Target, an acyl-CoA thioester hydrolase from Micrococcaceae: MPETTFVNRLRVRYHETDPQRFVFNSRYLEYADVSMAEYFRDLGWSYPELLDLDFDPSVVRTAINYLRPIYLDDLMDIEVCCTRVGTSSFTLAFSFMVAGEQACNIESVYVNVNPVTGTSRPIPEAIAQRIQASRLQPVSAAGEVETNEN

Starting binder, a 94-residue minibinder: SVEERVREASREVAAVAARAQREMRSGKFKSLSEGLRYAMEVLDEVQARNREQGFNLLNERVVQIDVEMKDLGEGTPDVTLTFTPREEYDRRNQ

Predicted structure:
């Protein structure tokens, strides 16, 4: 059971839809970007604060599954969770829920990039610890001790 | 037939993805995100046109797009498209 699944709630607005009131495919990526920023804000940092800590992740992989259309005025609950965190990279999964059904899911891999060198750099320890604590598979003392020592 | 319309719409989507990949390879875009946005905007136009003609591919298929940058920074992204019948997708993801 995920203990730290974050939800970003957004209502689809007029300009985000085509004349037939379908959400543009390009908007799903923007919703994921906004939801990623809100995920980190919920962990304790605004995006400018992340930048000040040398954390500015770039997307290096995105897998998108378009399951059902989303329409104008739909209320989206975008569930965000981290499924993997490494030394310089992490993976977020986004589940777009509308009226209790999943309309889209996105999995994105991010790498913390040094903008001067263009190469990867470690995720700052404080941030990595918060991301790790938010994962869907909490491995608190349960793995070594399993019972509820959290 | 519905099958013929699915094949044609899937071909149009695949052609957009292939064109976008070629343009990303040519260095037109400064990031994976920029290239993806361009590709999705073109895809939006294709799908809107199909819907105006009475056909919505998403009623028939789950459209899956996987884009990955092999080299950090500028690389040429690998793009994979899959059009899975909805019943098959649901079965796999029970």
């Amino acid at each position: 059971m995920p203990e730290t699944t974050f939800v970003n709630r957004l209502r689809v607005r007029y300009h985000e839809t085509d004349p037939q009131r379908f959400v543009f495919n390009s908007r799903y990526l923007e919703y994921a970007d906004v939801s990623m920023a809100e995920y980190f804000r919920d962990l304790g940092w605004s995006y400018p604060e992340l930048l000040d800590l040398d954390f500015d992740p770039s997307v290096v992989r995105t897998a998108i599954n378009y399951l059902r259309p989303i329409y104008l005025d739909d209320l989206m609950d975008i569930e965000v969770c981290c499924t993997r965190v490494g030394t310089s990279s992490f993976t977020l999964a986004f589940s777009f829920m509308v009226a209790g059904e999943q309309a889209c899911n996105i999995e994105s891999v991010y790498v913390n990039v040094n903008p001067v060198t263009g190469t990867s750099r470690p995720i700052p320890e404080a941030i990595a610890q918060r991301i790790q604590a938010s994962r869907l598979q909490p491995v608190s003392a349960a793995g070594e001790v399993e019972t509820n020592e959290n | 037939s519905v099958e013929e319309r699915v094949r044609e719409a899937s071909r149009e989507v695949a052609a957009v993805a292939a064109r976008a990949q070629r343009e990303m390879r040519s260095g037109k875009f400064k990031s994976l995100s920029e290239g993806l946005r361009y590709a999705m905007e073109v895809l939006d136009e294709v799908q809107a046109r199909n819907r105006e003609q009475g056909f919505n591919l998403l009623n028939e298929r789950v459209v899956q797009i996987d884009v990955e940058m092999k080299d950090l920074g500028e690389g040429t992204p690998d793009v994979t498209l899959t059009f899975t019948p909805r019943e098959e997708y649901d079965r796999r993801n029970q």

The site lay along a target strand running from V59 to Y66, with which the binder's first strand paired through backbone hydrogen bonds. The binder's second helix lay alongside, crossing target N25 and S26 and reaching the target loop that carries D18, Q20 and F22. No binder here was made or tested; structures and outcomes alike were computed. Mutations were always in the binder, and each design was compared with its parent, the best design up to that point.

When M40A/Q64H was introduced into the starting binder, predicted binding declined. M40, on the second helix, had rested against target N25 and S26, whereas alanine only grazed target S26 and L29. On the strand, H64 kept the hydrogen bond to target N65. The binder shifted, taking its L32 off target V59 and V60, which may have contributed to the loss.

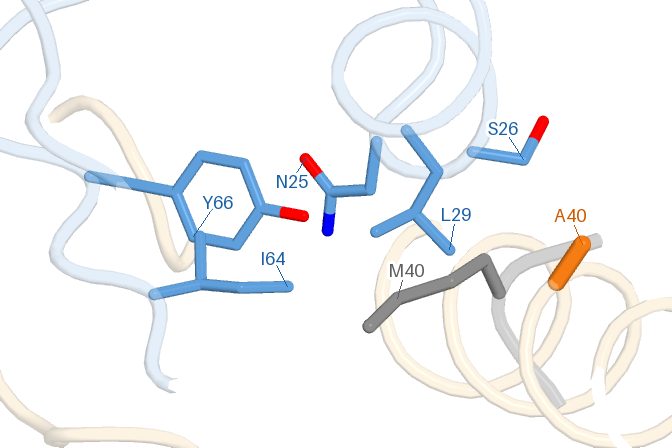
M40A beside target N25, S26 and L29, with the old side chain gray, the new one orange and target residues blue. Only one of the repeated predictions is pictured each time, with dashes for its possible hydrogen bonds; a bond that most other predictions lack is treated as absent in the text.

The predicted affinity conferred by M40Q/L58Y/Y89F trailed that of the parent. Q40 exchanged contact with target N25 for target L29. In the loop before the binder's strand, Y58 stayed on target Y66 and added target P69 and a hydrogen bond to target N25. On the third helix, F89 still met target L67 but lacked the hydroxyl needed to bond to target N105. The new contacts apparently did not repay the losses.

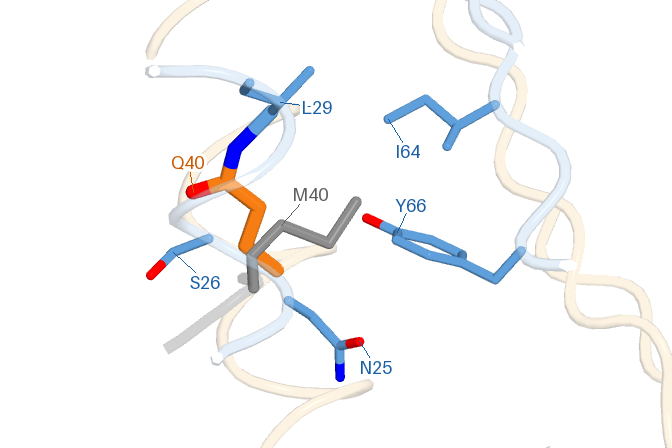
M40Q near target N25, S26 and L29.

Set against the parent, R61Y/V63I/V67R was modelled as a far weaker binder. Position 61 remained marginal, but the strand pairing slipped by two residues: binder position 63 moved its backbone bond from target Y66 to I64, and position 67 from target T62 to V60. This change of register probably mattered, though no single mutation could be blamed.

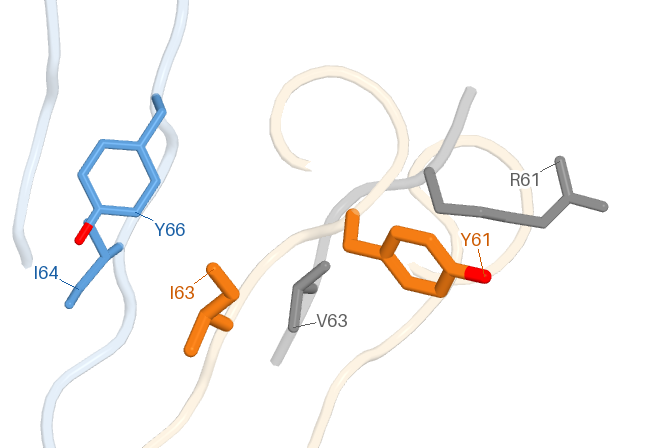
V63I and R61Y near target I64 and Y66, with the old binder laid onto the new pose.

For L32M/I65E, computed binding was sharply down. L32, on the second helix, had covered target V59 and V60, while I65 had paired with target I64 and leaned on target Y66. The variant could not be placed reliably, so its contacts were unknown. Burying a carboxylate in place of a hydrocarbon is costly, which offered one plausible explanation.

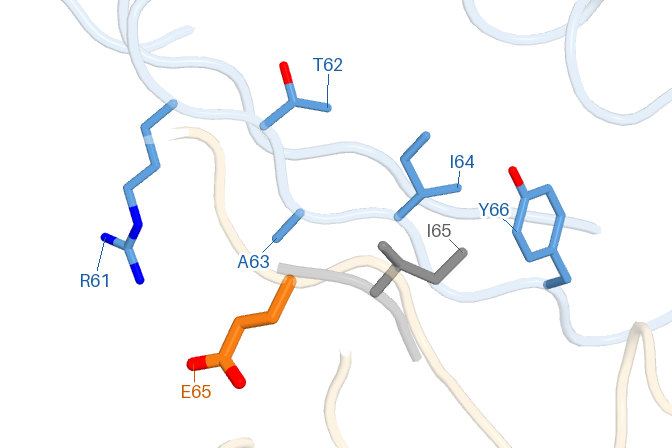
I65E beside the target strand, including I64 and Y66.

With V67G/E68L, predicted binding came out much weaker than for the parent. Position 67 lost its backbone bond to target T62, position 68 left target R61, and the pairing slipped again. Glycine can form backbone hydrogen bonds, but its flexibility may have loosened the strand.

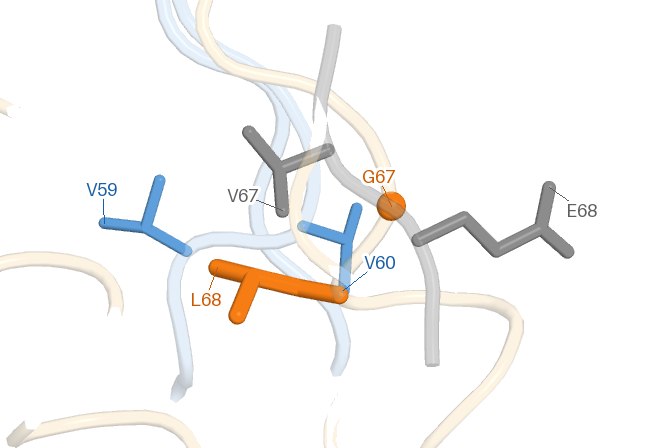
V67G and E68L near target V59 and V60, with the old binder laid onto the new pose.

With V67P/E68M in place, the binder was expected to bind far worse. In a shifted pose, P67 touched target V60 without the bond to target T62, and M68 found no lasting partner. Proline has no amide hydrogen and fits poorly in a regular strand, so it probably disrupted the pairing.

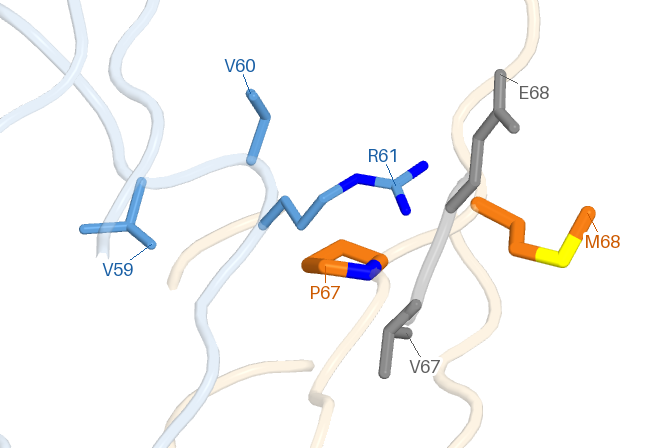
V67P and E68M near target V59, V60 and R61, with the old binder laid onto the new pose.

When M40Y/V63L was introduced, modelled binding declined. Y40 retained target N25 and S26 and extended to target L29 and Y66, while L63 preserved valine's backbone bond and packing with target Y66. Only the packing of binder Q64 against target N65 was lost, so the contacts did not readily explain the result.

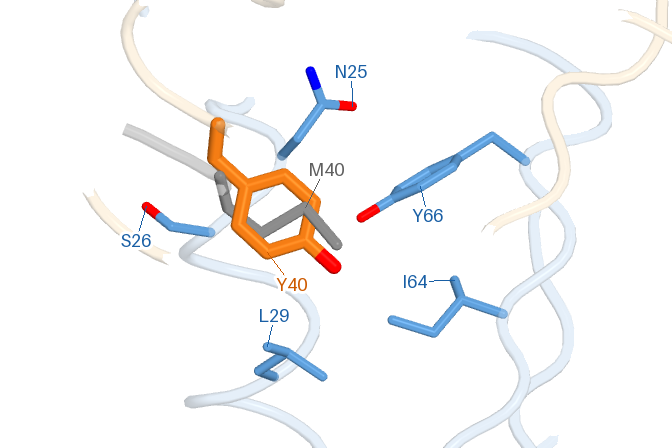
M40Y among target N25, S26, L29 and Y66.

The predicted affinity conferred by E34A/Q64H exceeded that of the parent. Position 34, on the second helix, had no persistent target contact before or after. H64 kept the hydrogen bond to target N65 but not glutamine's packing, and the binder resettled with its L36 on target V59. Q64H had also appeared in a losing design, so the accompanying mutation evidently mattered. This design became the parent.

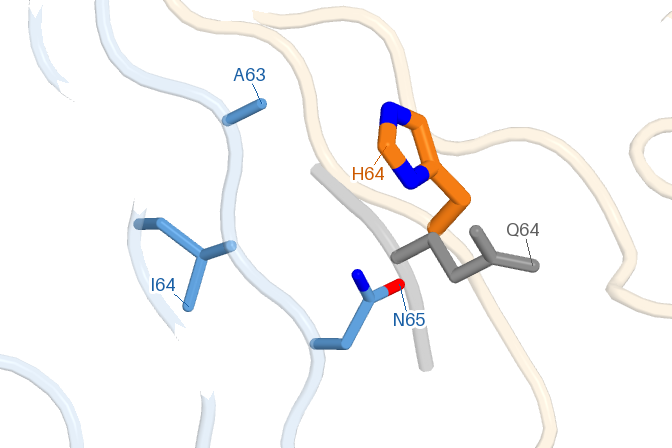
Q64H beside target A63, I64 and N65.

Set against this new parent, R51H/L57I/R61V was a weaker binder in the prediction. R51, on the second helix, had formed a salt bridge with target D18; the shorter, mostly neutral histidine reached only target Q20. Loop position 57 stayed out of contact, and binder position 61 gave up target L67. The missing salt bridge was a likely cause, although the pose also moved.

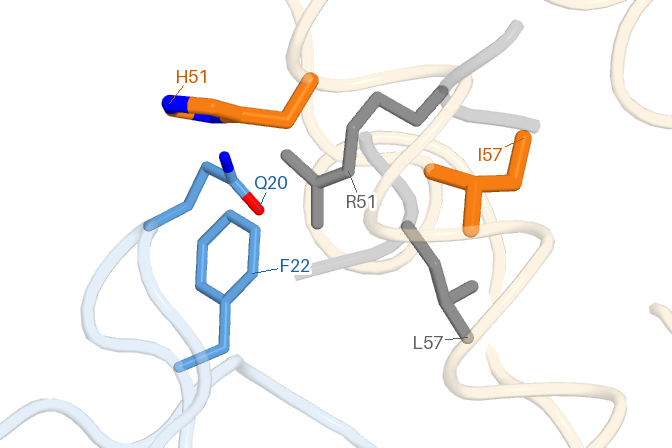
R51H and L57I with target Q20 and F22, the old binder laid onto the new pose.

For R37E/N56V/R61F, computed binding was up, and all three mutations were carried forward. Loop residue 56 still lay against target F22, but valine offered that ring a nonpolar surface. Helix position 37 made no stable contact in either design, and binder F61 only brushed target Y66, where arginine had met target L67. A better match to target F22 was plausible but could not be separated from the other mutations or the accompanying shift in pose.

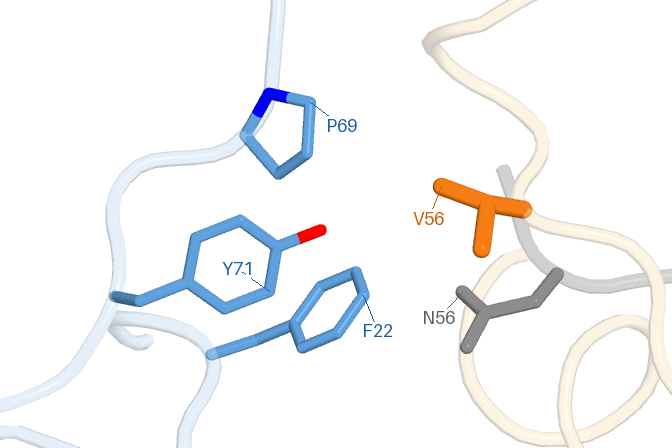
N56V near target F22, P69 and Y71, with the old binder laid onto the new pose.

With L58S/D66S, predicted binding came out weaker than for the parent. L58 had spanned target Y66, R68 and P69, of which serine retained only the proline. On the strand, S66 stayed against target A63 but lost aspartate's salt bridge to target R61. Either loss could have accounted for the decline.

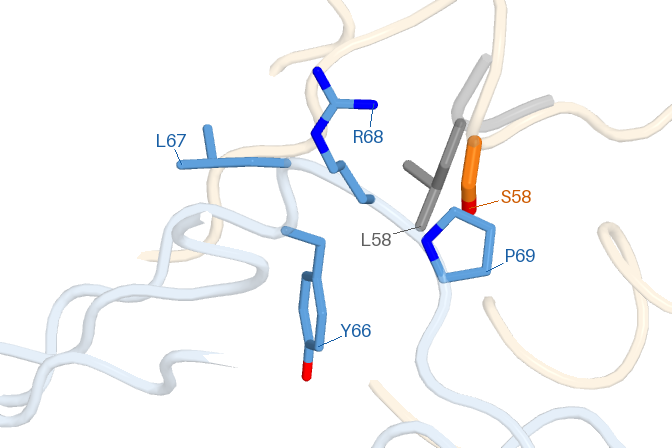
L58S beside target Y66, L67, R68 and P69.

With H64M/Y89A in place, the binder was expected to bind much worse. H64 had hydrogen-bonded to target N65 and the backbone of target I64; methionine made neither bond and lay against target R61 and A63. A89 no longer reached target L67. Polar recognition and aromatic packing were removed together, leaving their shares uncertain.

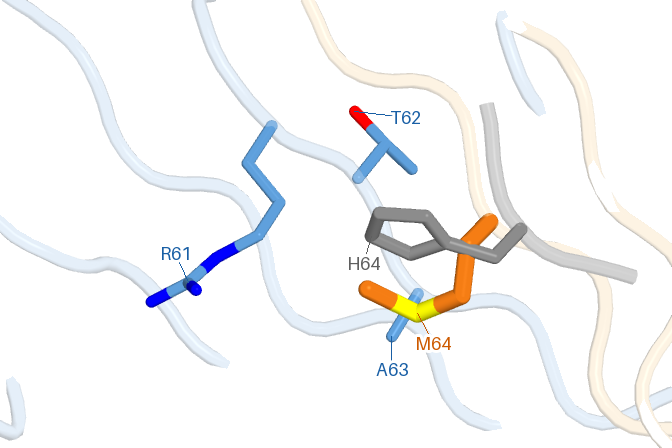
H64M near target R61, T62 and A63, with the old binder laid onto the new pose.

When M24I/M40A was introduced, predicted binding improved, and the design became the parent. Position 24, on the first helix, had no regular contact with the target. A40 kept target N25 and S26 while giving up target L29 and I64, so added contact did not explain the gain. Since M40A had earlier been part of a loss, its effect may have depended on the rest of the binder, or I24 may have supplied the benefit.

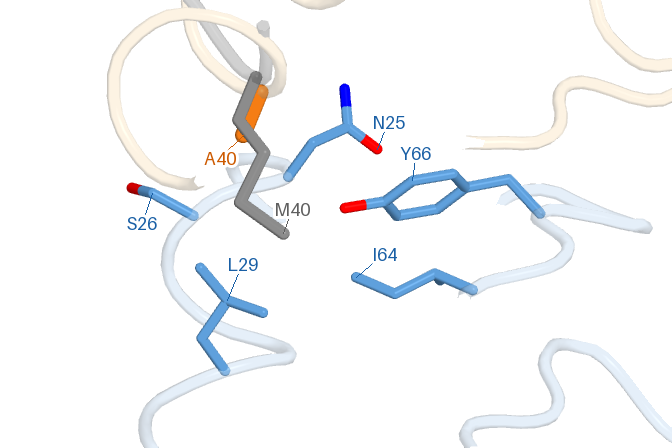
M40A with target N25, S26, L29 and I64.

The modelled affinity conferred by V2L/A40P fell far below that of the parent, and no dependable pose emerged. V2, on the first helix, had been outside the interface, whereas A40 had faced target N25 and S26. A proline within the second helix probably distorted this binding surface.

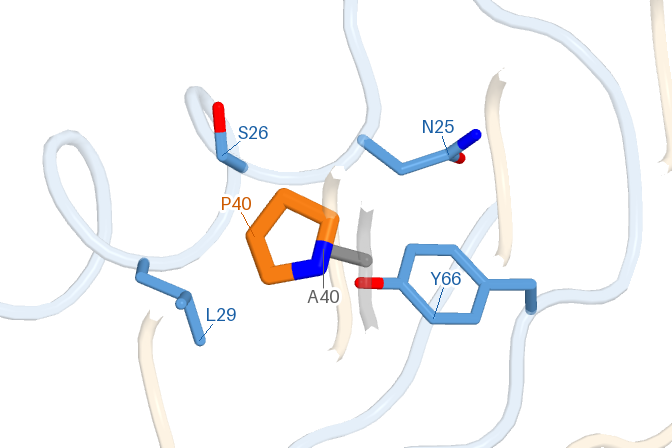
A40P near target N25, S26 and L29, with the variant laid onto the earlier design's pose.

Set against the parent, I24M/A40M/V67M was predicted to be a weaker binder. M24 stayed off the target, M40 regained target L29 and I64, and M67 preserved the backbone bond to target T62. The decline was consistent with undoing the M24I/M40A gain, although V67M may also have contributed.

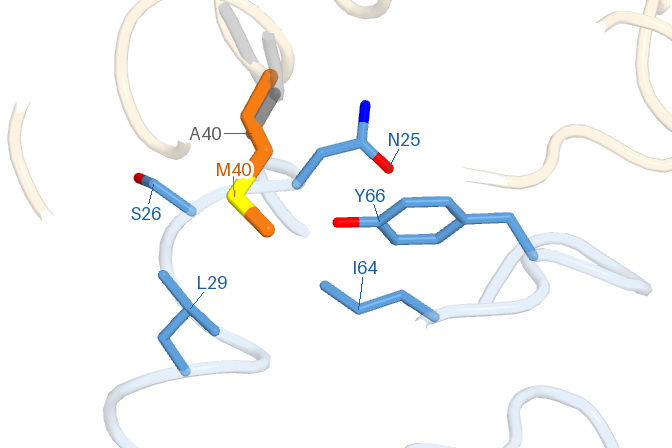
A40M with target N25, S26, L29 and I64.

For L32W/L58I, computed binding was down. L32 had lain across target V59, V60 and R61, while tryptophan met target V59 and T62. I58 kept target R68 and P69 but lost target Y66. Both replacements were hydrophobic, suggesting that shape mattered at one or both positions.

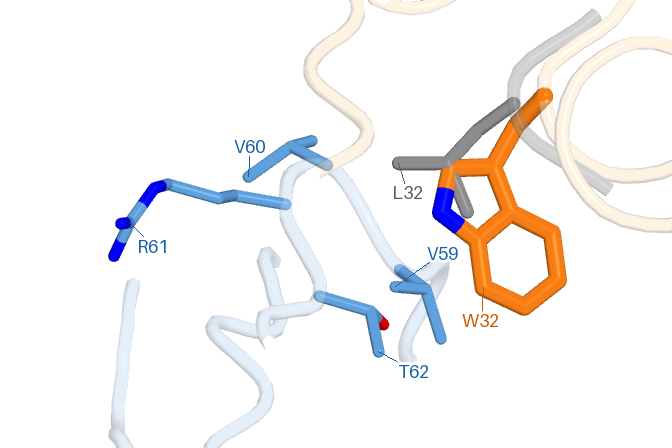
L32W against target V59, V60, R61 and T62.

With D66S/E68R/L72E, predicted binding came out weaker than for the parent. S66 again lost the salt bridge to target R61, and R68 placed a positive charge against that same arginine. In the loop after the binder's strand, L72 had nestled against target V111, V113, T119 and S120; glutamate left the valines and merely skimmed target G118, T119 and S120. Both charge matching and hydrophobic burial seemed to suffer.

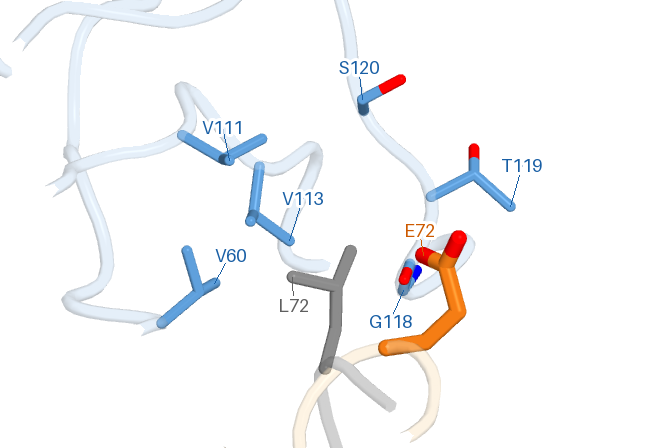
L72E near target V111, V113, G118, T119 and S120.

With L32I/D66L/Y89F in place, the binder was expected to bind far worse. I32 kept target V59 and V60 but left target R61, and L66 replaced the salt bridge to that arginine with simple packing. F89 remained on target L67. Binder E68 formed its own salt bridge to target R61, so the contacts only partly explained the size of the loss.

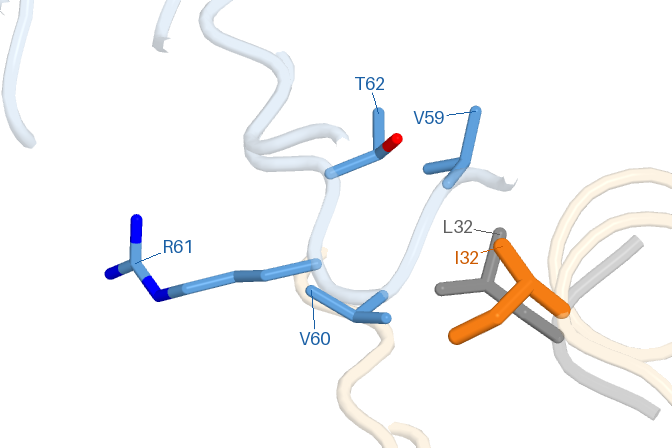
L32I against target V59, V60, R61 and T62.

The best design overall carried M24I/E34A/R37E/M40A/N56V/R61F/Q64H and was predicted to bind far better than the starting binder, with a confidently modelled interface.

Final binder: SVEERVREASREVAAVAARAQREIRSGKFKSLSAGLEYAAEVLDEVQARNREQGFVLLNEFVVHIDVEMKDLGEGTPDVTLTFTPREEYDRRNQ

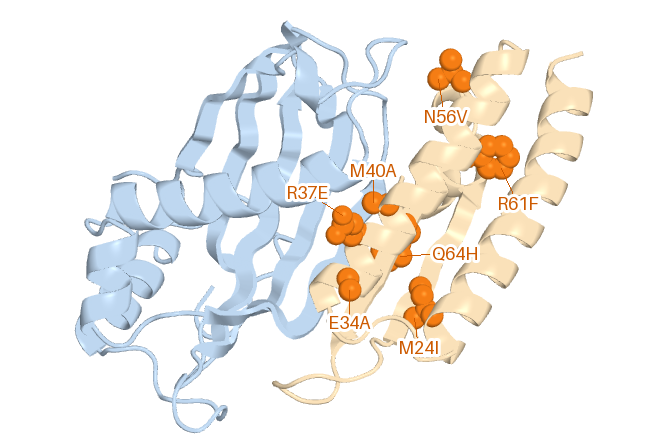
The final complex, with the target pale blue, the binder pale orange and side chains that differ from the start as orange spheres.

The predictions favored a binder strand held in register, with V63, I65, V67 and M69 bonded to the backbones of target Y66, I64, T62 and V60, respectively. Along that strand they favored a hydrogen-bonding side chain at position 64 for target N65 and an acidic one at 66 for target R61. Nonpolar binder residues surrounded the pairing: L32 on target V59 and V60, V56 on target F22, L58 on target Y66 and P69, L72 on target V111 and V113, and Y89 on target L67. The second helix supplied polar contacts, with D44 and Q47 (neither varied) bonding to target N25 and R51 reaching target D18. Alanine sufficed at binder position 40 in the final setting.

Because mutations always came in groups, these preferences remained inferences. The predictions disfavored designs with glycine or proline in the pairing strand, proline in the contacting helix, charge at hydrophobic positions 65, 67 or 72, or replacements for the leucines at 32 and 58. Larger side chains that touched more of the target did not reliably improve predicted binding.